# Fitting an antibody to an XRE family regulator

The surface covered by this antibody Fv lay across helices and adjoining loops of an XRE family transcriptional regulator from Bacillota. It combined a hydrophobic patch of methionine and phenylalanine with lysines, glutamates, an asparagine and accessible backbone.

Target: MYEKLRNIRNEKSITALEMANMLGLKTPAAYYKKETGTIKFSLEEAEKIAKFLGLPIEEIFFKTEVSETATTEG

Starting antibody: VH: EVQLVESGGGLVQPGGSLRLSCAASGFTFEDYFMSWVRQAPGKGLEWVANIYTGTGNSYYLDSLKGRFTISRDNAKNSLYLQMNSLRAEDTAVYYCARDLPGYPGQLDPWGQGTLVTVSS VL: DIQMTQSPSSLSASVGDRVTITCRASQGIKKKLAWYQQKPGKAPKLLLYAISRLQSGVPSRFSGSGSGTDFTLTISSLQPEDFATYYCQQSRNEPWTFGQGTKVEIK

This is the structural model for those sequences.
Amino acid sequence: MYEKLRNIRNEKSITALEMANMLGLKTPAAYYKKETGTIKFSLEEAEKIAKFLGLPIEEIFFKTEVSETATTEG
Amino acid sequence: EVQLVESGGGLVQPGGSLRLSCAASGFTFEDYFMSWVRQAPGKGLEWVANIYTGTGNSYYLDSLKGRFTISRDNAKNSLYLQMNSLRAEDTAVYYCARDLPGYPGQLDPWGQGTLVTVSS
Amino acid sequence: DIQMTQSPSSLSASVGDRVTITCRASQGIKKKLAWYQQKPGKAPKLLLYAISRLQSGVPSRFSGSGSGTDFTLTISSLQPEDFATYYCQQSRNEPWTFGQGTKVEIK
């Protein structure tokens, strides 16, 4: 599940149909399979999404590390 | 600076054809949804069609399917509207418009429009 | 198709007045709501997008609010240059549709 992507898309109210049209997918369902992680995005698709949203790939696709993991390893 | 300039409007008889062009500059043309929107004299705005310039995927107002075709030429940074079997009710100013980055369907900028008059 | 209904169809107001225009969608449109200003003989100009986000270069006297199906454009202090027709527009479902317009006249 690409939760950051889903949250950004929902905040901007971008539809799955719009994402599918931008990526050249045939249906909104094909887009949802990628967003949920059932099917992977290609690098080209990730670049298109980042450009479309105006955000760096890491803000969309990478998990944010929080400092809590650093404090428990002693 | 982003600019959109429509051309190709004019007087045409019913049943005739016309091709509108929209020359775009100031942005990466293949990365946007773009639309045609029309406005009949003294009337409100009516969305006609859109296309994602990168993939060519498009959608049309149902009443215009089969008569109007939206297309683009990415090498020329140009959007087109082919209008066939024209009728008097197609008389309007036709605008091209680009979707706002990151907010598809919300249109900025618009061109200044080109007038199509369908009259015998 | 989603119908967009604006109210009022026209209004007259004085410079400095607070002006409110409403727009109702026939079904929920989430945040896919824009407002445009159109002056005679000119192309429409985007004022607000995503309900309430102000487009660059648009004066802060313009604001938007609402949710779901009911939306409002407010001009907090009407100026002579605000004489225009205003349109709301939904982009939730194709075909995208506009309200019928509200003509604002300055007394």
């Amino acid at each position: 599940m690409y939760e950051k992507l889903r949250n950004i898309r929902n905040e901007k109210s971008i539809t799955a149909l719009e994402m599918a049209n931008m990526l050249g997918l045939k249906t909104p369902a094909a887009y949802y399979k990628k967003e949920t992680g059932t099917i992977k995005f290609s690098l080209e698709e990730a670049e298109k999404i980042a450009k479309f949203l105006g955000l760096p790939i890491e803000e969309i696709f990478f998990k944010t590390e929080v400092s809590e993991t650093a404090t428990t390893e002693g | 600076e982003v600019q959109l300039v429509e051309s190709g409007g004019g007087l045409v008889q019913p049943g005739g054809s016309l091709r509108l062009s929209c020359a775009a500059s100031g942005f990466t043309f293949e990365d946007y949804f773009m639309s045609w929107v029309r406005q009949a004299p003294g009337k409100g705005l009516e969305w006609v069609a859109n296309i994602y310039t990168g993939t060519g995927n498009s959608y049309y107002l149902d009443s215009l399917k089969g008569r109007f075709t939206i297309s683009r030429d990415n090498a020329k940074n140009s959007l087109y509207l082919q209008m066939n079997s024209l009728r008097a009710e197609d008389t309007a100013v036709y605008y091209c418009a680009r979707d706002l980055p990151g907010y598809p369907g919300q249109l900025d900028p618009w061109g200044q429009g080109t007038l199509v008059t369908v009259s015998s | 198709d989603i119908q967009m209904t604006q109210s009022p169809s026209s209004l007259s107001a004085s410079v400095g007045d607070r002006v409110t225009i409403t727009c109702r969608a026939s079904q929920g449109i989430k945040k896919k709501l824009a407002w445009y200003q159109q002056k005679p003989g000119k192309a429409p100009k985007l004022l607000l997008y995503a309900i309430s986000r102000l487009q660059s270069g648009v004066p802060s006297r313009f604001s938007g609010s609402g949710s779901g199906t009911d939306f409002t454009l407010t001009i907090s202090s009407l100026q002579p240059e605000d004489f225009a027709t205003y349109y709301c527009q939904q982009s939730r479902n194709e075909p995208w549709t506009f309200g019928q317009g509200t003509k604002v006249e300055i007394k």

All structures and effects on binding were computed, not measured. Each round mutated the baseline, the best design so far. Antibody residues are marked heavy or light and numbered sequentially along each chain.

## Round 1: heavy Y52R and light S91T

Heavy Y52 rested against target M22, while light S91 grazed target E18. The mutant's predicted interface was far worse than the baseline's. No reliable pose emerged, perhaps because charged arginine suited the methionine less than an aromatic ring did.

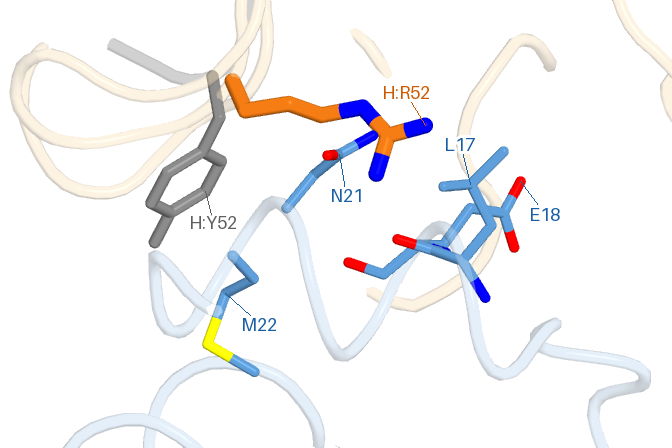
Heavy Y52R overlaid on the earlier pose near target E18, N21 and M22, with the old side chain gray, the new orange and the target blue. These views use one predicted model apiece and draw its polar contacts as dashes; the text goes by what most predictions agree on, which may be fewer bonds.

## Round 2: heavy Y52K/T55I

Heavy Y52 touched target M22, and heavy T55 hydrogen-bonded to the target's N21 backbone and touched its G24. The pair appeared highly detrimental to predicted binding. The pose was uncertain, but losing both a ring and a hydrogen-bonding hydroxyl was a plausible cause.

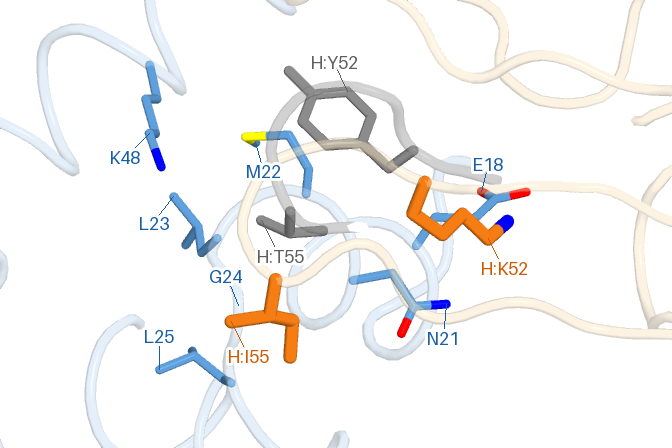
Heavy Y52K/T55I overlaid on the earlier pose near target N21, M22 and G24.

## Round 3: heavy T28D/N57Y

Heavy T28 brushed target K51, and heavy N57 lay against target N21. The prediction was a worse binder. Heavy D28 gained a salt bridge to target K51 and heavy Y57 still touched target N21, but heavy F33 lost target E18, N21 and M22, possibly outweighing the gain.

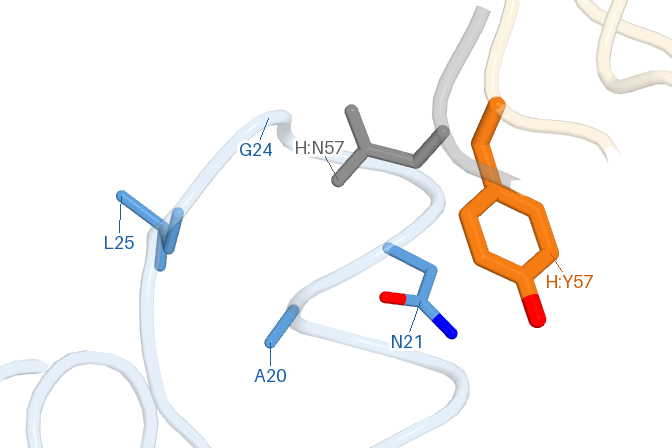
Heavy N57Y beside target N21 and G24.

## Round 4: heavy P101K and light K32R

Heavy P101 had no steady contact, while light K32 touched target S13 and formed a salt bridge with target E18. The change increased predicted affinity, and both mutations entered the baseline.

Heavy K101 hydrogen-bonded to the target's K51 backbone and touched its G54. Light R32 kept the lysine's contacts and added a hydrogen bond to the target's S13 backbone. These bonds, plus new ones from heavy N57 and Y59 to target N21, may have outweighed losses that included heavy D31's salt bridge.

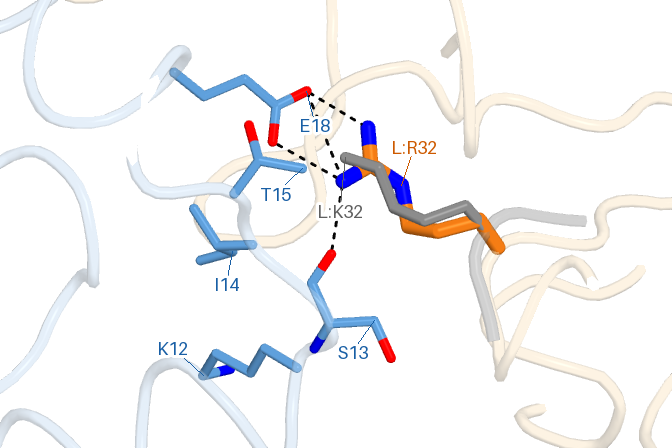
Light K32R beside target S13 and E18.

## Round 5: heavy F33Y and light R32N

Heavy F33 contacted target N21 and F52, and light R32 spanned target S13 and E18. The modelled interface fell below the baseline's. Heavy Y33 gained a hydrogen bond to the target's E18 backbone. Neutral light N32 kept its bond to target S13 but lost the salt bridge, and heavy Y59 released target N21, both plausible costs.

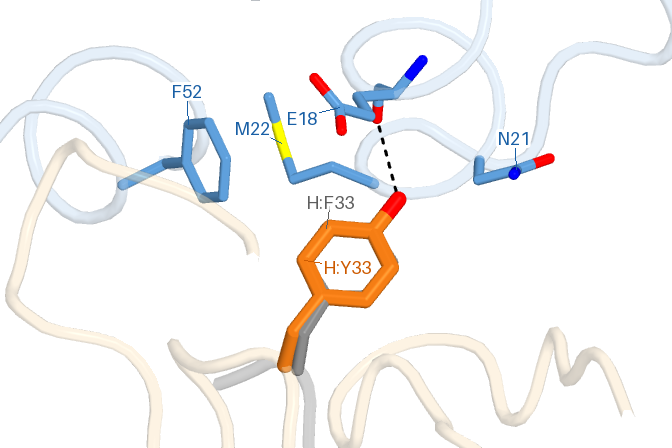
Heavy F33Y beside target E18, N21 and F52.

## Round 6: heavy D31N/T55I

Heavy D31 only grazed target K51, while heavy T55 bonded to the target's N21 backbone. The mutations looked detrimental to computed binding. Heavy N31 stayed peripheral, and heavy I55 touched target N21 without a hydroxyl to bond with. That may have hurt, as may heavy Y59's lost hydrogen bond to the same residue.

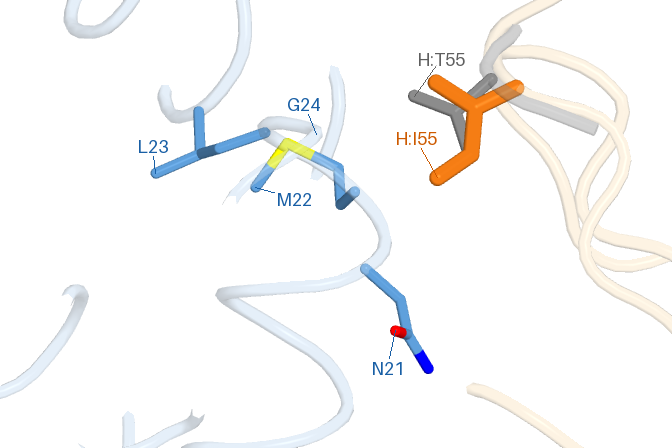
Heavy T55I beside target N21 and M22.

## Round 7: heavy T55L/K101W

Heavy T55 and K101 hydrogen-bonded to the target backbone at N21 and K51, respectively. The result was a far worse predicted binder, with no dependable pose. Replacing two polar anchors with hydrophobic bulk probably sacrificed both bonds.

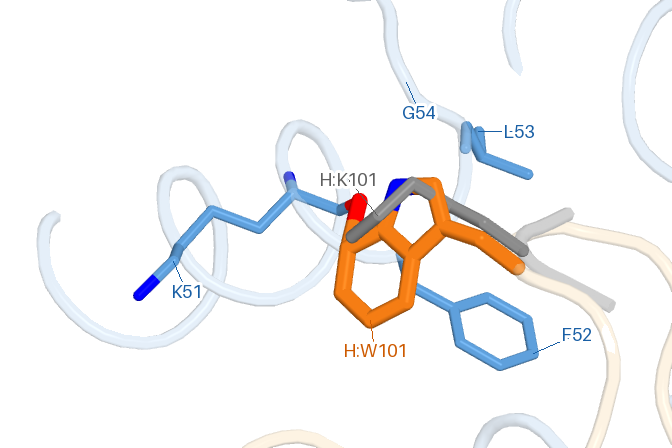
Heavy K101W near target K51, F52 and G54.

## Round 8: heavy K101E and light R32I

Heavy K101 met target K51 and G54, and light R32 held target S13 and E18. Predicted affinity dropped sharply. The antibody could not be placed reliably, but glutamate might have repelled the target's backbone carbonyls, and isoleucine offered no charge for target E18.

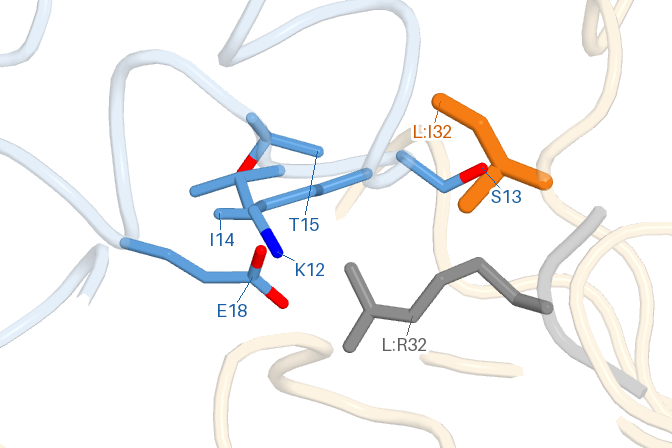
Light R32I near target S13 and E18.

## Round 9: heavy N57K/P104F

Heavy N57 bonded to the target's N21 backbone, while heavy P104 nestled among target I14, E18 and F52. The computed interface was much poorer than the baseline's. No clear pose formed, possibly because these sites could not accommodate longer side chains.

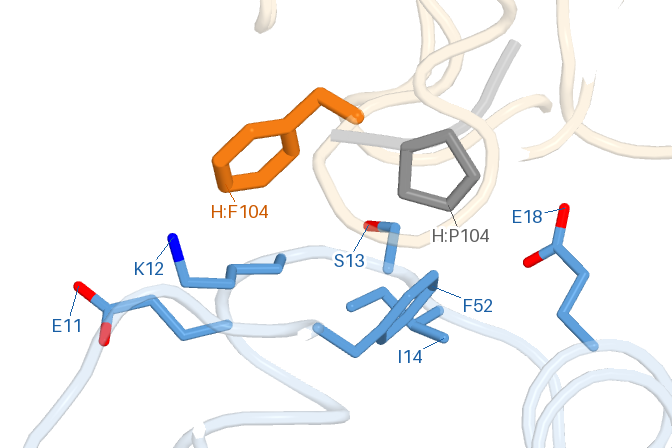
Heavy P104F overlaid on the earlier pose near target I14, E18 and F52.

## Round 10: heavy Y52E and light R32K

Heavy Y52 leaned on target M22, and light R32 engaged target S13 and E18. The combination appeared very damaging to predicted binding and left the pose unresolved. The starting design had docked with light K32, so suspicion fell more on placing a glutamate near target M22 and E18.

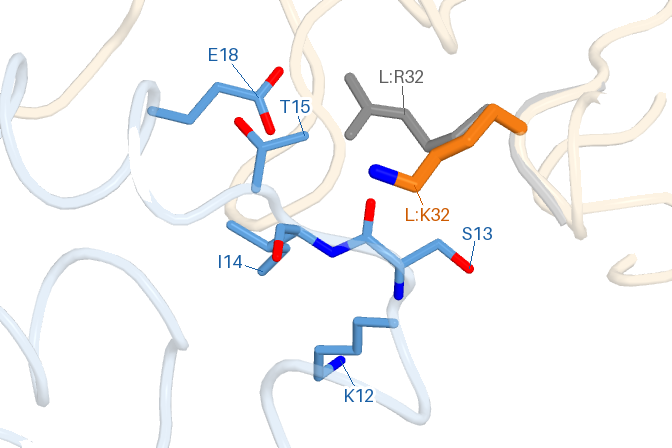
Light R32K overlaid on the earlier pose near target S13 and E18.

## Round 11: heavy K101R and light R32Y

Heavy K101 bonded to the target's K51 backbone, and light R32 bridged target S13 and E18. A much weaker binder was predicted, without a trustworthy pose. Tyrosine could not replace the salt bridge, though arginine's bulkier tip might also have fitted badly.

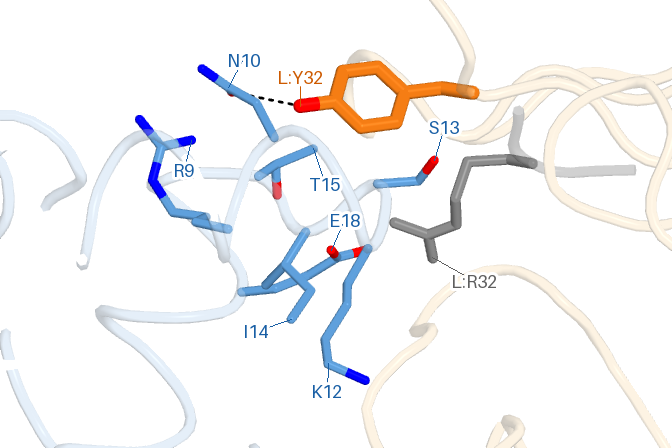
Light R32Y near target S13 and E18.

## Round 12: heavy F33W/Y59R

Heavy F33 touched target N21 and F52, and heavy Y59 hydrogen-bonded to target N21. The change lowered expected affinity. Heavy W33 kept only target F52, heavy R59 scarcely reached target N21, and heavy T55 lost its backbone bond. The looser hold on that asparagine probably outweighed heavy D31's restored salt bridge.

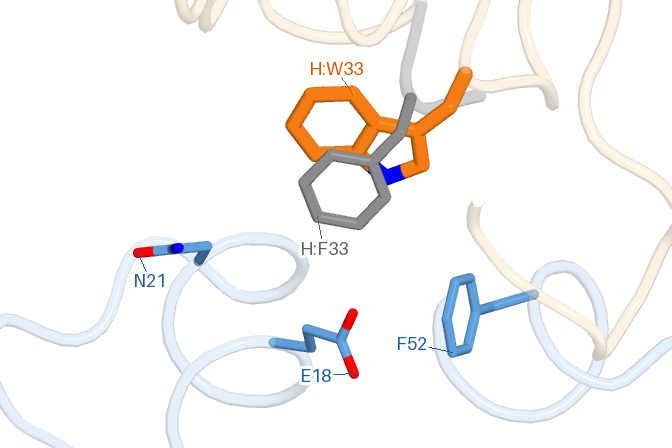
Heavy F33W beside target N21 and F52.

## Round 13: heavy G54Y/Y103R

Heavy G54 made no lasting contact, while heavy Y103 lay against target K12 and hydrogen-bonded to it. The predicted interface beat the baseline's, and both mutations were carried forward.

Heavy Y54 covered target M22 and K48 and bonded to the latter's backbone, while heavy F33 and Y52 gained packing. Heavy R103 put a positive charge near target K12, seemingly a liability. The new ring was thus the likelier benefit, although neither mutation was tested alone.

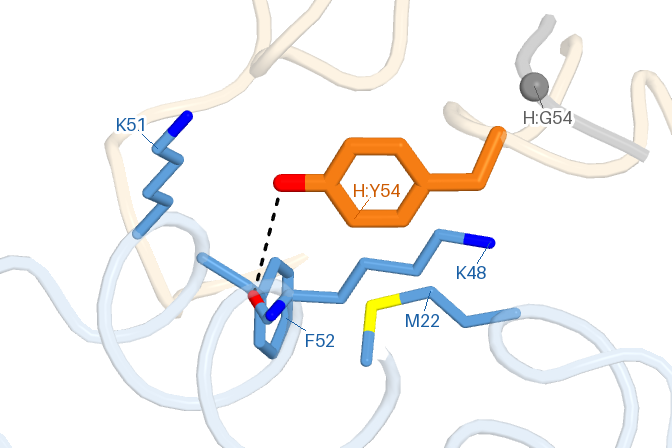
Heavy G54Y beside target M22 and K48.

## Round 14: heavy T55S and light P95R

Heavy T55 bonded to the target's N21 backbone and touched its M22, whereas light P95 had no steady partner. The pair appeared inconsequential for predicted binding and was not kept. Heavy S55 preserved those contacts, presumably helped by its hydroxyl, and added a backbone bond to target M22. Heavy Y54 and K101 lost their backbone bonds, and light R95 stayed unengaged.

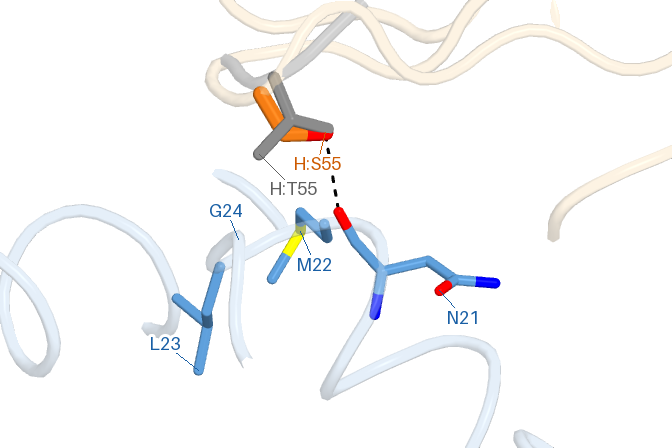
Heavy T55S beside target N21 and M22.

## Round 15: heavy T55S and light R53K

Heavy T55 again started against target N21 and M22, and light R53 lacked a stable contact. The prediction was essentially unchanged binding, so the baseline stayed. Serine behaved as before, and light K53 formed a salt bridge with target E11, perhaps offset by reduced packing from heavy N57 and P104.

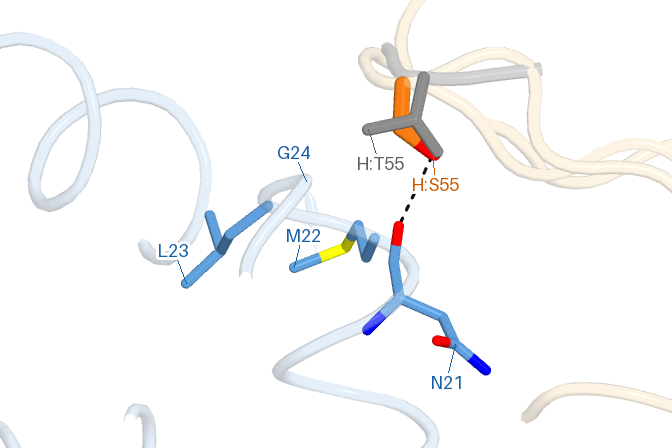
Heavy T55S beside target N21, M22 and L23.

## Round 16: heavy K101I/P104F

Heavy K101 bonded to the target's K51 backbone and touched its L53 and G54, while heavy P104 sat against target E18 and F52. Modelled affinity fell steeply. Heavy I101 took over the proline's partners, heavy F104 moved to target E11 and K12, and heavy Y52 and T53 left target M22. The antibody had apparently slipped out of register.

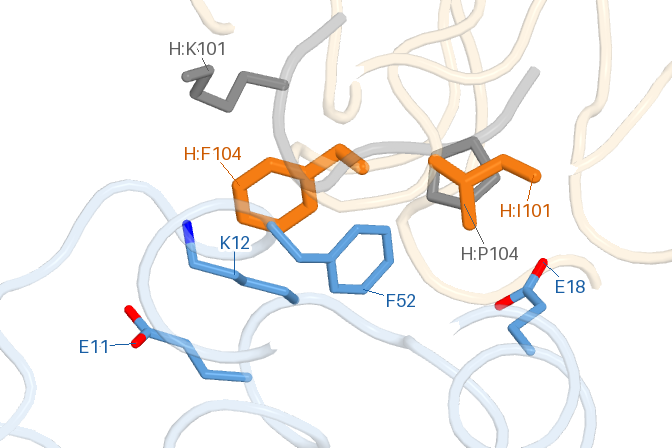
Heavy K101I/P104F near target E11, K12, E18 and F52, with the old antibody overlaid on the new pose.

## Round 17: heavy F33I/Y54F

Heavy F33 touched target M22 and F52, while heavy Y54 covered target M22 and K48 and bonded to the latter's backbone. The computed interface improved, making this the new baseline.

Heavy I33 retained only target F52. Heavy F54 gave up the hydrogen bond but extended its packing to target K51, which also gained a salt bridge from heavy E30. Trimming both side chains may have let the loops settle more comfortably.

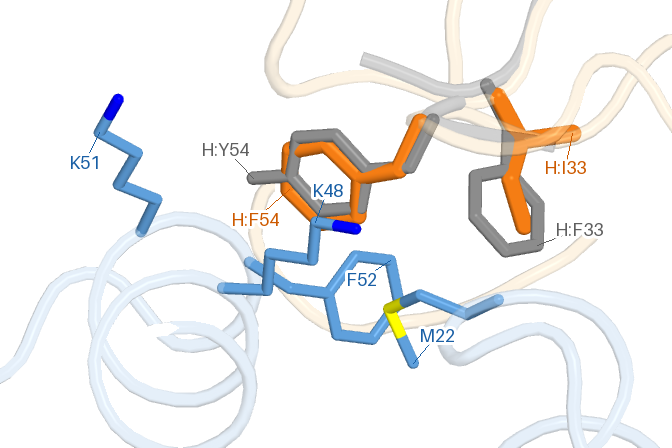
Heavy F33I/Y54F beside target M22, K48, K51 and F52.

## What this target wanted

The best design came from round 17 and carried heavy F33I/G54F/P101K/Y103R and light K32R. Its predicted binding was far better than the starting antibody's.

Final antibody: VH: EVQLVESGGGLVQPGGSLRLSCAASGFTFEDYIMSWVRQAPGKGLEWVANIYTFTGNSYYLDSLKGRFTISRDNAKNSLYLQMNSLRAEDTAVYYCARDLKGRPGQLDPWGQGTLVTVSS VL: DIQMTQSPSSLSASVGDRVTITCRASQGIKKRLAWYQQKPGKAPKLLLYAISRLQSGVPSRFSGSGSGTDFTLTISSLQPEDFATYYCQQSRNEPWTFGQGTKVEIK

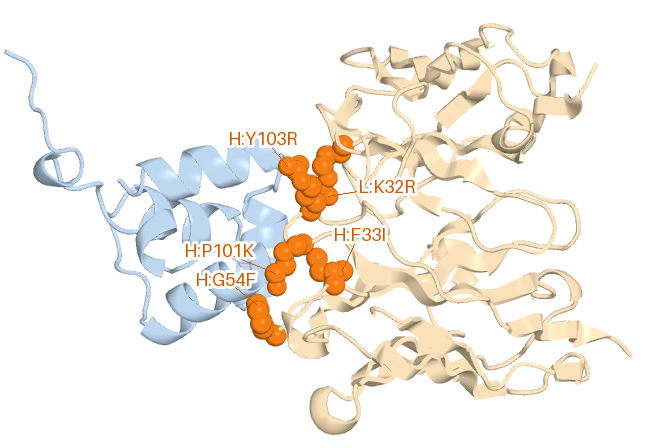
The final complex, with the target pale blue, the antibody pale orange and the mutated side chains as orange spheres.

The predictions favored hydrophobic cover for target M22 and F52: an aromatic ring at heavy 54, isoleucine at heavy 33 and compact proline at heavy 104. Around that patch, they favored hydrogen bonds to the target backbone, from a small hydroxyl residue at heavy 55, asparagine at heavy 57 and lysine at heavy 101. Tyrosines at heavy 52 and 59 met target N21, while arginine at light 32 served both the target's S13 backbone and its E18 charge.

Because mutations came in pairs, individual preferences remained inferences. The predictions disfavored designs with charge at heavy 52, aliphatic replacements at heavy 55, larger rings at heavy 33, phenylalanine at heavy 104, neutral residues at light 32 or substitutes for heavy K101. An added salt bridge was no guarantee of improvement when existing packing or hydrogen bonds were lost.